The binder covered a largely hydrophobic stretch of β-sheet on its target, the ATP synthase F1 subunit epsilon from Chloroflexota, along with a strand edge and the neighbouring loops.

Target sequence: MGNSINVNIVSPSGEIFSGEADSVLVPGSLGQMTILPKHAAILSSLNKGTITVNTSDGKNTNFVIDSGFIENINDSLTIIIENLSEEQ

Starting minibinder, 68 residues: SDDDEIVASLIAQARGLMAIIRSVYRNPRSIEKQIQAFEDNKDGIKYALKKIVELIPPDSPIQVHFQD

The two are predicted to dock like this:
């Protein structure tokens, strides 16, 4: 696949991911969602769960979150993590 | 129509609020006055985002999934 999504993930402490991905799994408010290239434009809040970024090298990078937001427009995916799990 | 312009304005406002949050989070060590004002009002800005996206109708050109 030559298609990819431009992904930017930020948290209150700074940017935690910036790069291209083949797919991104997010814990959307209506359930888990997979964002693929050419996905329709969407704004969504995120539930507690795991964001999984799948890159072309076959790696999966996981981020455990408490809450957040996404914006995906024209293969530009922005993920704002509102609260990371601070409890140990 | 006037409704289309209202919907476009709501979408632009939601995207603008998202961009503000992203910009502040991306550069959390900035000491600019705009960043400080965000930190003082961040819960209000996030609340405004939720309220604005609630006004975007379901047949708009952007899907909105805010349930909280």
């Amino acid at each position: 696949m030559g298609n990819s999504i431009n992904v930017n993930i930020v948290s209150p402490s700074g940017e935690i991911f910036s790069g291209e991905a083949d797919s991104v799994l997010v814990p959307g408010s209506l359930g888990q969602m997979t964002i693929l290239p050419k996905h329709a434009a969407i704004l969504s809040s995120l539930n507690k769960g795991t964001i999984t970024v799948n890159t072309s090298d076959g790696k999966n990078t996981n981020f455990v979150i408490d809450s957040g937001f996404i914006e995906n427009i024209n293969d530009s995916l922005t993920i704002i993590i509102e609260n990371l799990s601070e409890e140990q | 129509s006037d409704d289309d312009e209202i919907v476009a304005s709501l979408i632009a406002q939601a995207r603008g609020l998202m961009a503000i949050i992203r910009s502040v989070y991306r550069n959390p060590r900035s000491i600019e006055k705009q960043i400080q004002a965000f930190e003082d009002n961040k819960d209000g800005i996030k609340y405004a985002l939720k309220k604005i996206v609630e006004l975007i109708p379901p047949d708009s050109p952007i899907q909105v999934h805010f349930q909280d």

The binder's first helix lay across the target's Val10, Phe69, Glu71 and Ile80, and its second helix reached Phe69 and Glu82. A short strand near the binder's C terminus paired with the target's backbone from Ala41 to Ser45. All structures and binding outcomes described here were computed, not measured.

## Variant 1: P28D

Pro28, in the loop after the binder's first helix, rested against the target's Gly14. With aspartate in its place, the variant came out far behind the starting design in the prediction and was dropped.

It could not be placed reliably on the target. Proline restricts the backbone, so its loss may have loosened the turn between the helices, and the added charge may also have been unwelcome.

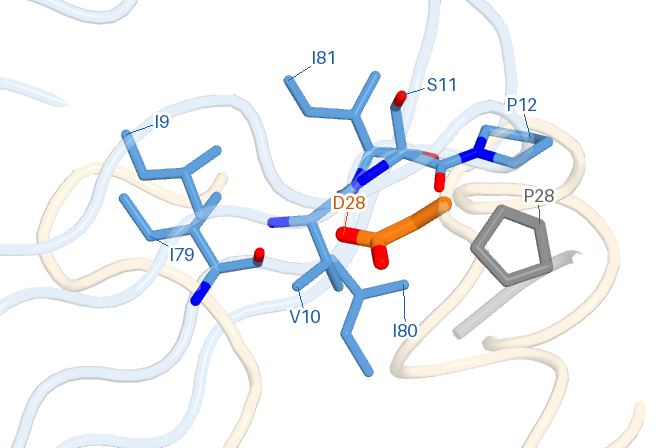
P28D is overlaid on the earlier pose, with the old side chain gray, the new one orange, and target residues including Val10, Pro12 and Ile80 blue. In every panel, a dashed line is a polar contact in that particular model; the text goes by what most predictions agree on, which may be fewer bonds.

## Variant 2: Q36E

Gln36, on the binder's second helix, had no lasting contact with the target. Changing it to glutamate left the prediction about level, so the starting design was kept.

Glu36 did not engage the target either, although a few contacts shifted elsewhere. The new charge probably faced solvent, where it mattered little.

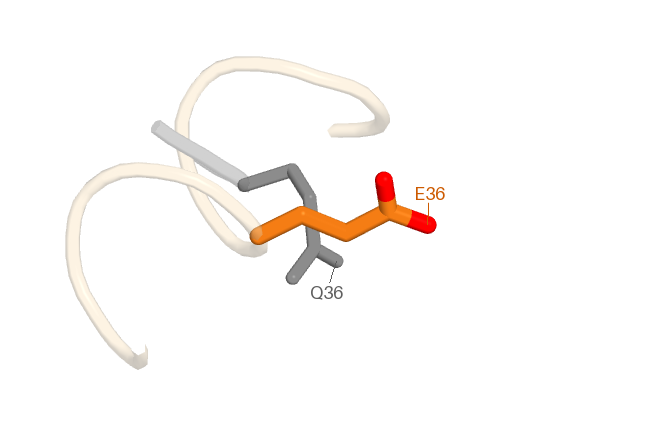
Q36E is shown with no target residue close enough to draw.

## Variant 3: R15K

On the binder's first helix, Arg15 formed a salt bridge with the target's Glu71 and leaned on its Ile73. The lysine variant was expected to be a much weaker binder than the starting design, and arginine stayed.

No dependable binding pose emerged. Lysine preserves the positive charge, which suggests that the site also needed arginine's reach or its flat guanidinium group, a good hydrogen-bonding match for a carboxylate.

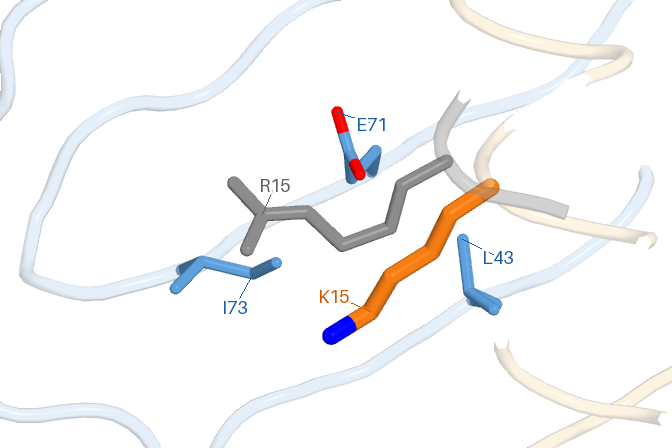
R15K appears beside the target's Leu43, Glu71 and Ile73.

## Variant 4: L49R

This change put arginine in place of Leu49, which lay on the binder's second helix against the target's Phe69. The prediction put it far behind the starting design, and it was set aside.

Its position on the target was uncertain. A long, charged side chain was probably costly to bury where leucine had supplied a compact hydrophobic surface.

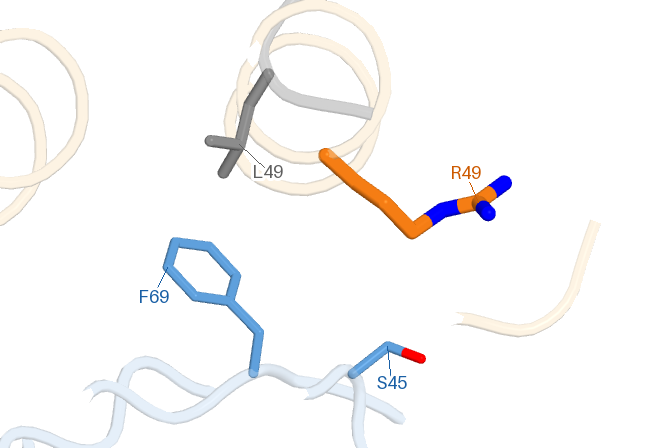
L49R is shown with the target's Ser45 and Phe69.

## Variant 5: H65Y

His65, in the binder's strand, made backbone hydrogen bonds with the target's Ser29, Leu43, Ser44 and Ser45, and also touched Leu30 and Ile42. Tyrosine here was expected to bind about as well as the starting design and was not adopted.

Tyr65 held no consistent contact, while the binder's Ala14 and Val53 both reached the target's Leu43. Those gains may have offset the losses along the strand.

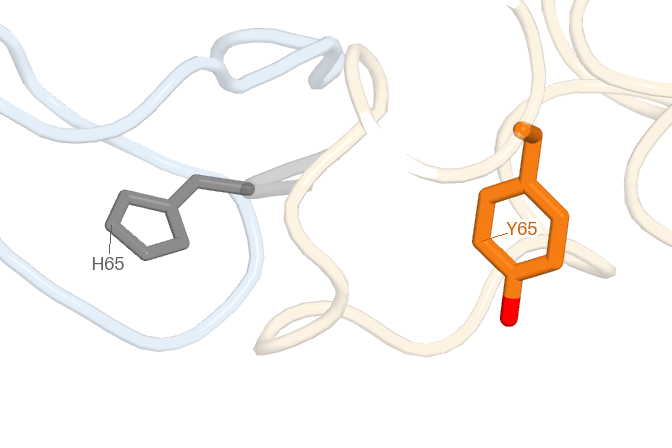
H65Y is shown with the old binder laid onto the new pose and no target residue near enough to draw.

## Variant 6: M18F

Met18, on the binder's first helix, sat among the target's Phe69, Ile70, Glu71 and Ile80. Phenylalanine came out roughly even with it in the prediction, so methionine remained.

The ring kept the same partners and added the target's Thr78. This patch apparently accepted either large hydrophobic side chain, and touching more of it brought no evident advantage.

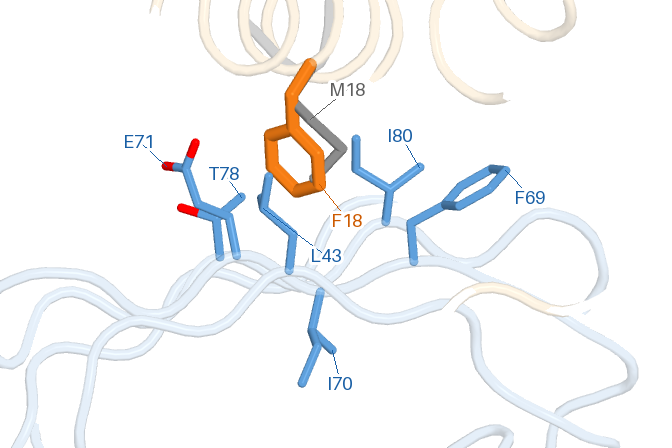
M18F appears among the target's Leu43, Phe69, Ile70, Glu71, Thr78 and Ile80.

## Variant 7: I62V

Just before the binder's strand, Ile62 nestled against the target's Ala41, Ile42, Leu43 and Ile73. Trimming it to valine made no clear difference to predicted binding, and the starting design remained the best so far.

Val62 lost those contacts, and the neighbouring Gln63 lost its backbone pairing with the target. New contacts from the binder's Ala14, Val53 and Pro58 may have compensated.

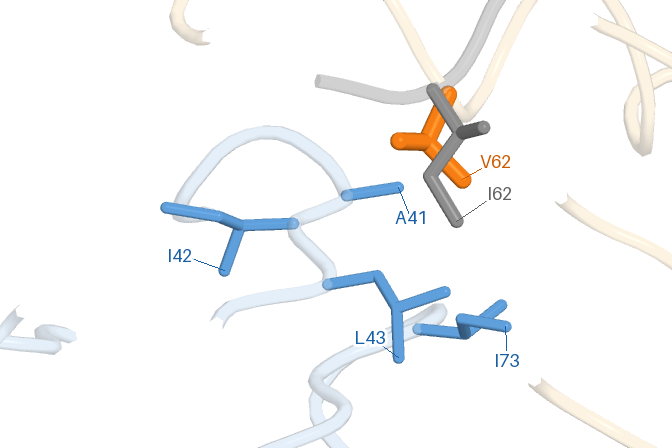
I62V is shown with the target's Ala41, Ile42, Leu43 and Ile73.

## Variant 8: V24G

Val24, near the end of the binder's first helix, made no persistent contact with the target. With glycine there, the variant came out far ahead in the prediction and became the best design so far. Later variants all carried V24G.

Gly24 also stayed clear of the target. Elsewhere, the binder's Ile11 and Arg15 gained contact with the target's Leu43, and Arg15 settled against Glu71. The binder's Tyr25 lost its backbone hydrogen bond to the target's Gly14, while its Lys46 and Ile62 parted from the target's Glu82 and Ile73, respectively. Glycine usually destabilizes a helix, but removing a branched side chain here may have let the helices seat differently. The contacts alone did not explain so large a gain.

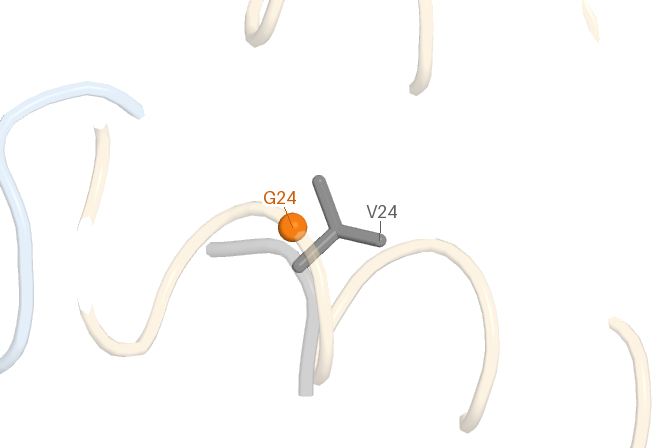
V24G is shown with no target residue within drawing distance.

## Variant 9: H65M

In the best design so far, the binder's His65 paired with the backbone of the target's Leu43 and Ser45 and touched Leu30, Ile42 and Ser44. Methionine was expected to give a much weaker binder and was discarded.

The variant found no reliable pose. Since tyrosine had been tolerated, a flat ring may suit this position better than a flexible chain. However, tyrosine was tried before V24G and held no contact itself, so that reading is tentative.

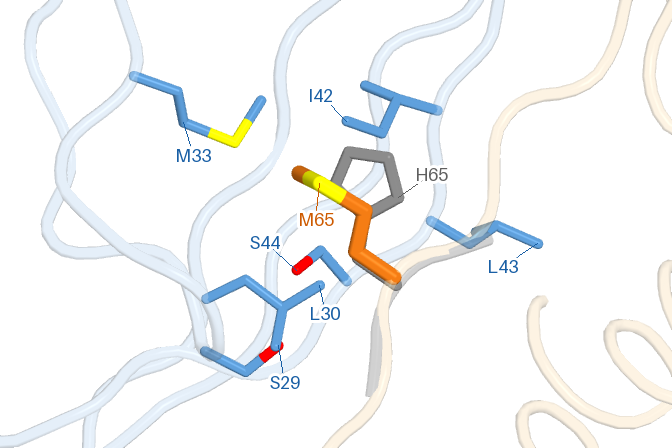
H65M appears with the target's Ser29, Leu30, Met33, Ile42, Leu43 and Ser44.

## Variant 10: R15I

The binder's Arg15 now lay against the target's Leu43 while keeping its salt bridge with Glu71. Changing it to isoleucine put the variant far behind the V24G design in the prediction, and the change was not kept.

No clear binding arrangement was found. Isoleucine offers hydrophobic surface but cannot pair with a carboxylate, so the missing salt bridge was a likely cause.

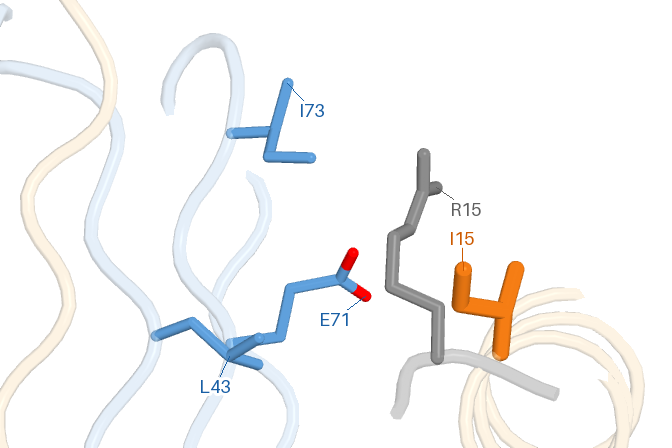
R15I is shown beside the target's Leu43, Glu71 and Ile73.

## Variant 11: R15F

Phenylalanine next replaced the same arginine, the partner of the target's Leu43 and Glu71. A much weaker binder was predicted, leaving the best design so far unchanged.

This variant also lacked a trustworthy pose. Lysine had offered charge, isoleucine hydrophobic bulk and phenylalanine a flat face. Arginine probably suited the site because it combines charge, length and hydrogen bonding.

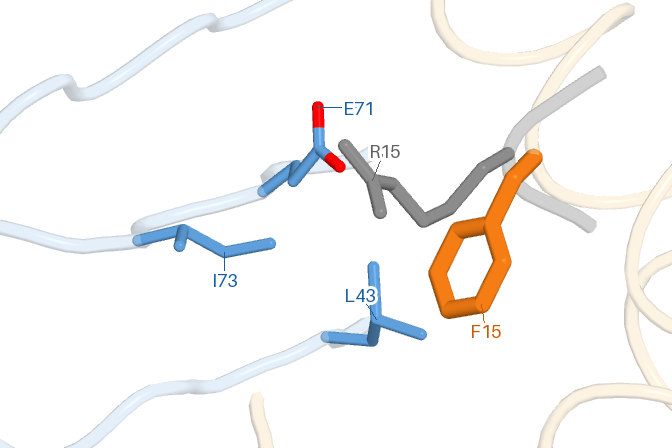
R15F is overlaid on the earlier pose near the target's Leu43, Glu71 and Ile73.

## Variant 12: P28D

The change P28D was tried again, now in the V24G design, where the binder's Pro28 touched the target's Ser13 and Gly14. It fell far behind in the prediction, and proline was retained.

Once more the binder could not be positioned with confidence. The same result in both backgrounds supported the idea that this loop needed proline's rigidity, tolerated aspartate poorly, or both.

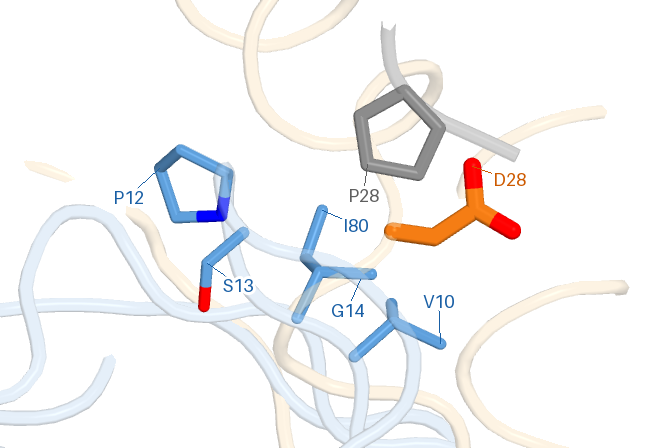
P28D is overlaid on the earlier pose with the target's Val10, Pro12, Ser13, Gly14 and Ile80.

## Variant 13: F66I

Phe66, just past the binder's strand, hydrogen-bonded through its backbone to the target's Ser29. The isoleucine variant was expected to bind much more weakly than the best design so far and was dropped.

Ile66 had no stable partner. The binder's Arg15 also left the target's Leu43, and its Ile31 left the target's Ser13. A β-branched residue may have altered the local backbone and shifted how the whole binder sat.

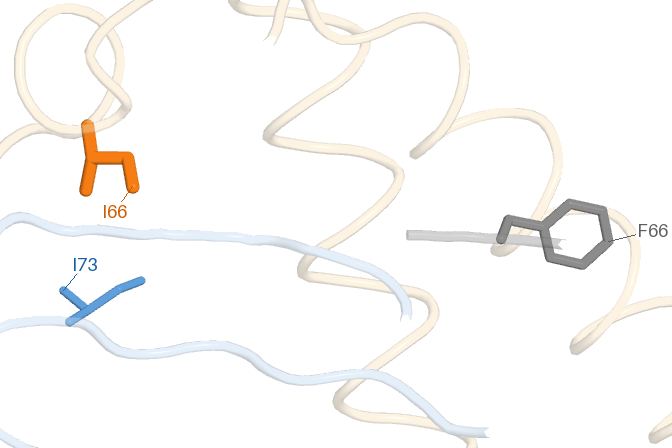
F66I is shown with the target's Ile73, the old binder laid onto the new pose.

## Variant 14: V64L

Val64, in the binder's strand, only grazed the target's Leu43. Lengthening it to leucine left the variant far behind the V24G design in the prediction, so valine stayed.

Leu64 made no sustained contact, and the losses elsewhere again included that between the binder's Arg15 and the target's Leu43. Valine favors strand geometry more than leucine does, so its role may have been mainly structural.

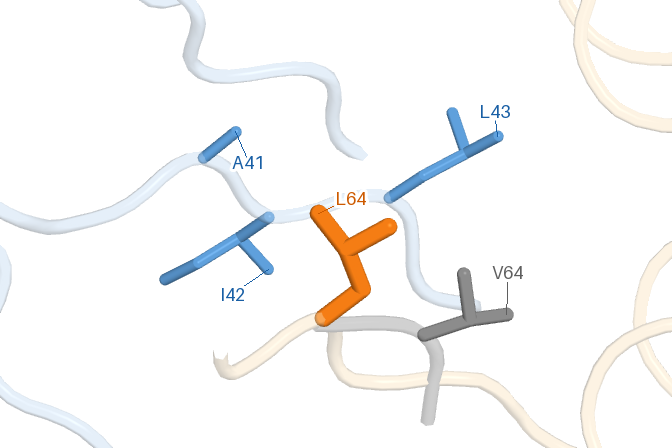
V64L appears beside the target's Ala41, Ile42 and Leu43.

## Variant 15: Q67Y

In the binder's tail, Gln67 lay against the target's Ser29 and Leu30. Tyrosine here was expected to make a far weaker binder than the best design so far and was not carried forward.

The pose was too uncertain for contacts to explain the result. A bulky ring may simply have fitted poorly beside this target loop.

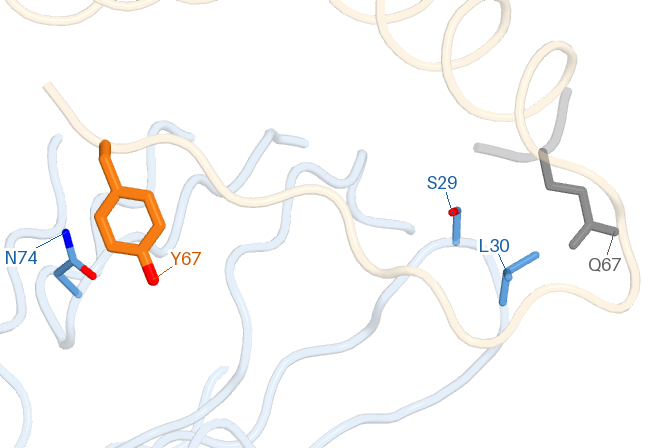
Q67Y is overlaid on the earlier pose near the target's Ser29, Leu30 and Asn74.

## Variant 16: Q34R

Gln34, on the binder's second helix, touched the target's Pro12. With arginine there, the variant came out ahead in the prediction and became the best design so far, carrying both V24G and Q34R.

Arg34 kept that contact and added a hydrogen bond to the backbone of the target's Pro12. Proline's backbone can only accept hydrogen bonds, and arginine is a long-reaching donor. This bond probably outweighed the contacts lost between the binder's Arg22 and Ile31 and the target's Val10 and Ser13, respectively.

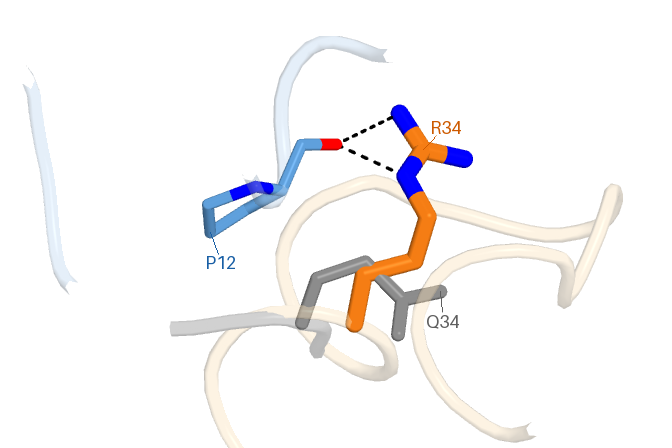
Q34R is shown with the target's Pro12.

## Variant 17: L49V

The binder's Leu49 now spanned the target's Leu43 and Phe69. Shortening it to valine sent the variant far behind the best design so far in the prediction, and leucine was kept.

No convincing pose remained. Valine is hydrophobic but shorter and less suited to a helix. Together with L49R, this suggested that the position depended on size and shape as well as hydrophobicity.

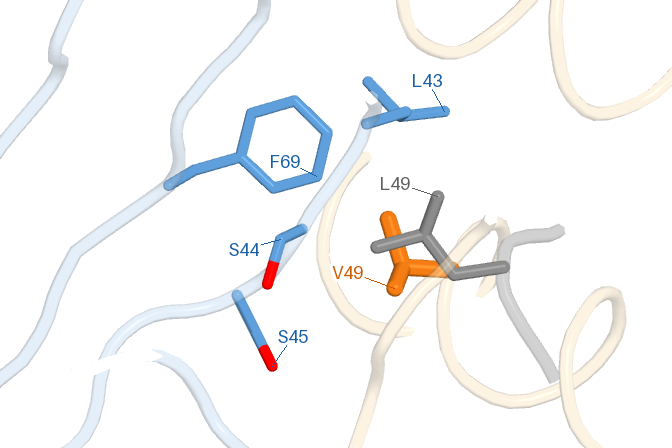
L49V appears with the target's Leu43, Ser44, Ser45 and Phe69.

## The resulting design

The best design overall combined V24G and Q34R. It came out far ahead of the starting design in the prediction, with a confidently modelled interface.

Final sequence: SDDDEIVASLIAQARGLMAIIRSGYRNPRSIEKRIQAFEDNKDGIKYALKKIVELIPPDSPIQVHFQD

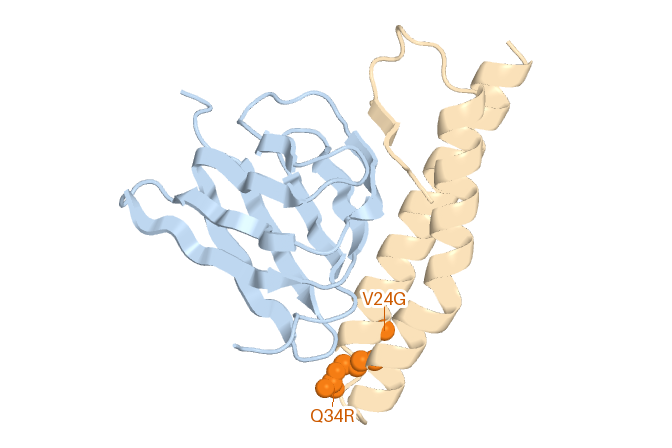
The final complex is shown with the target pale blue, the binder pale orange and the side chains that differ from the start as orange spheres.

The predictions favored hydrophobic cover for the target's Leu43, Phe69 and Ile80, supplied by the binder's Ile11, Met18, Ile21, Tyr25, Phe38, Ile45 and Leu49. Position 18 accepted methionine or phenylalanine, whereas position 49 preferred leucine to arginine or valine.

Around that core, they favored arginine at binder position 15 for the target's Glu71, and at position 34 for the backbone of its Pro12. The binder's Arg22 and Lys42 bonded with the target's Asn8 and Glu82, respectively, though neither was varied. The binder's Gln63 and His65 paired with the target's strand edge, and away from the interface glycine was preferred to valine at position 24.

The predictions argued against replacing the binder's Arg15, even with lysine, and against aspartate at position 28. In and beyond the binder's strand, the changes to avoid were V64L, H65M, F66I and Q67Y.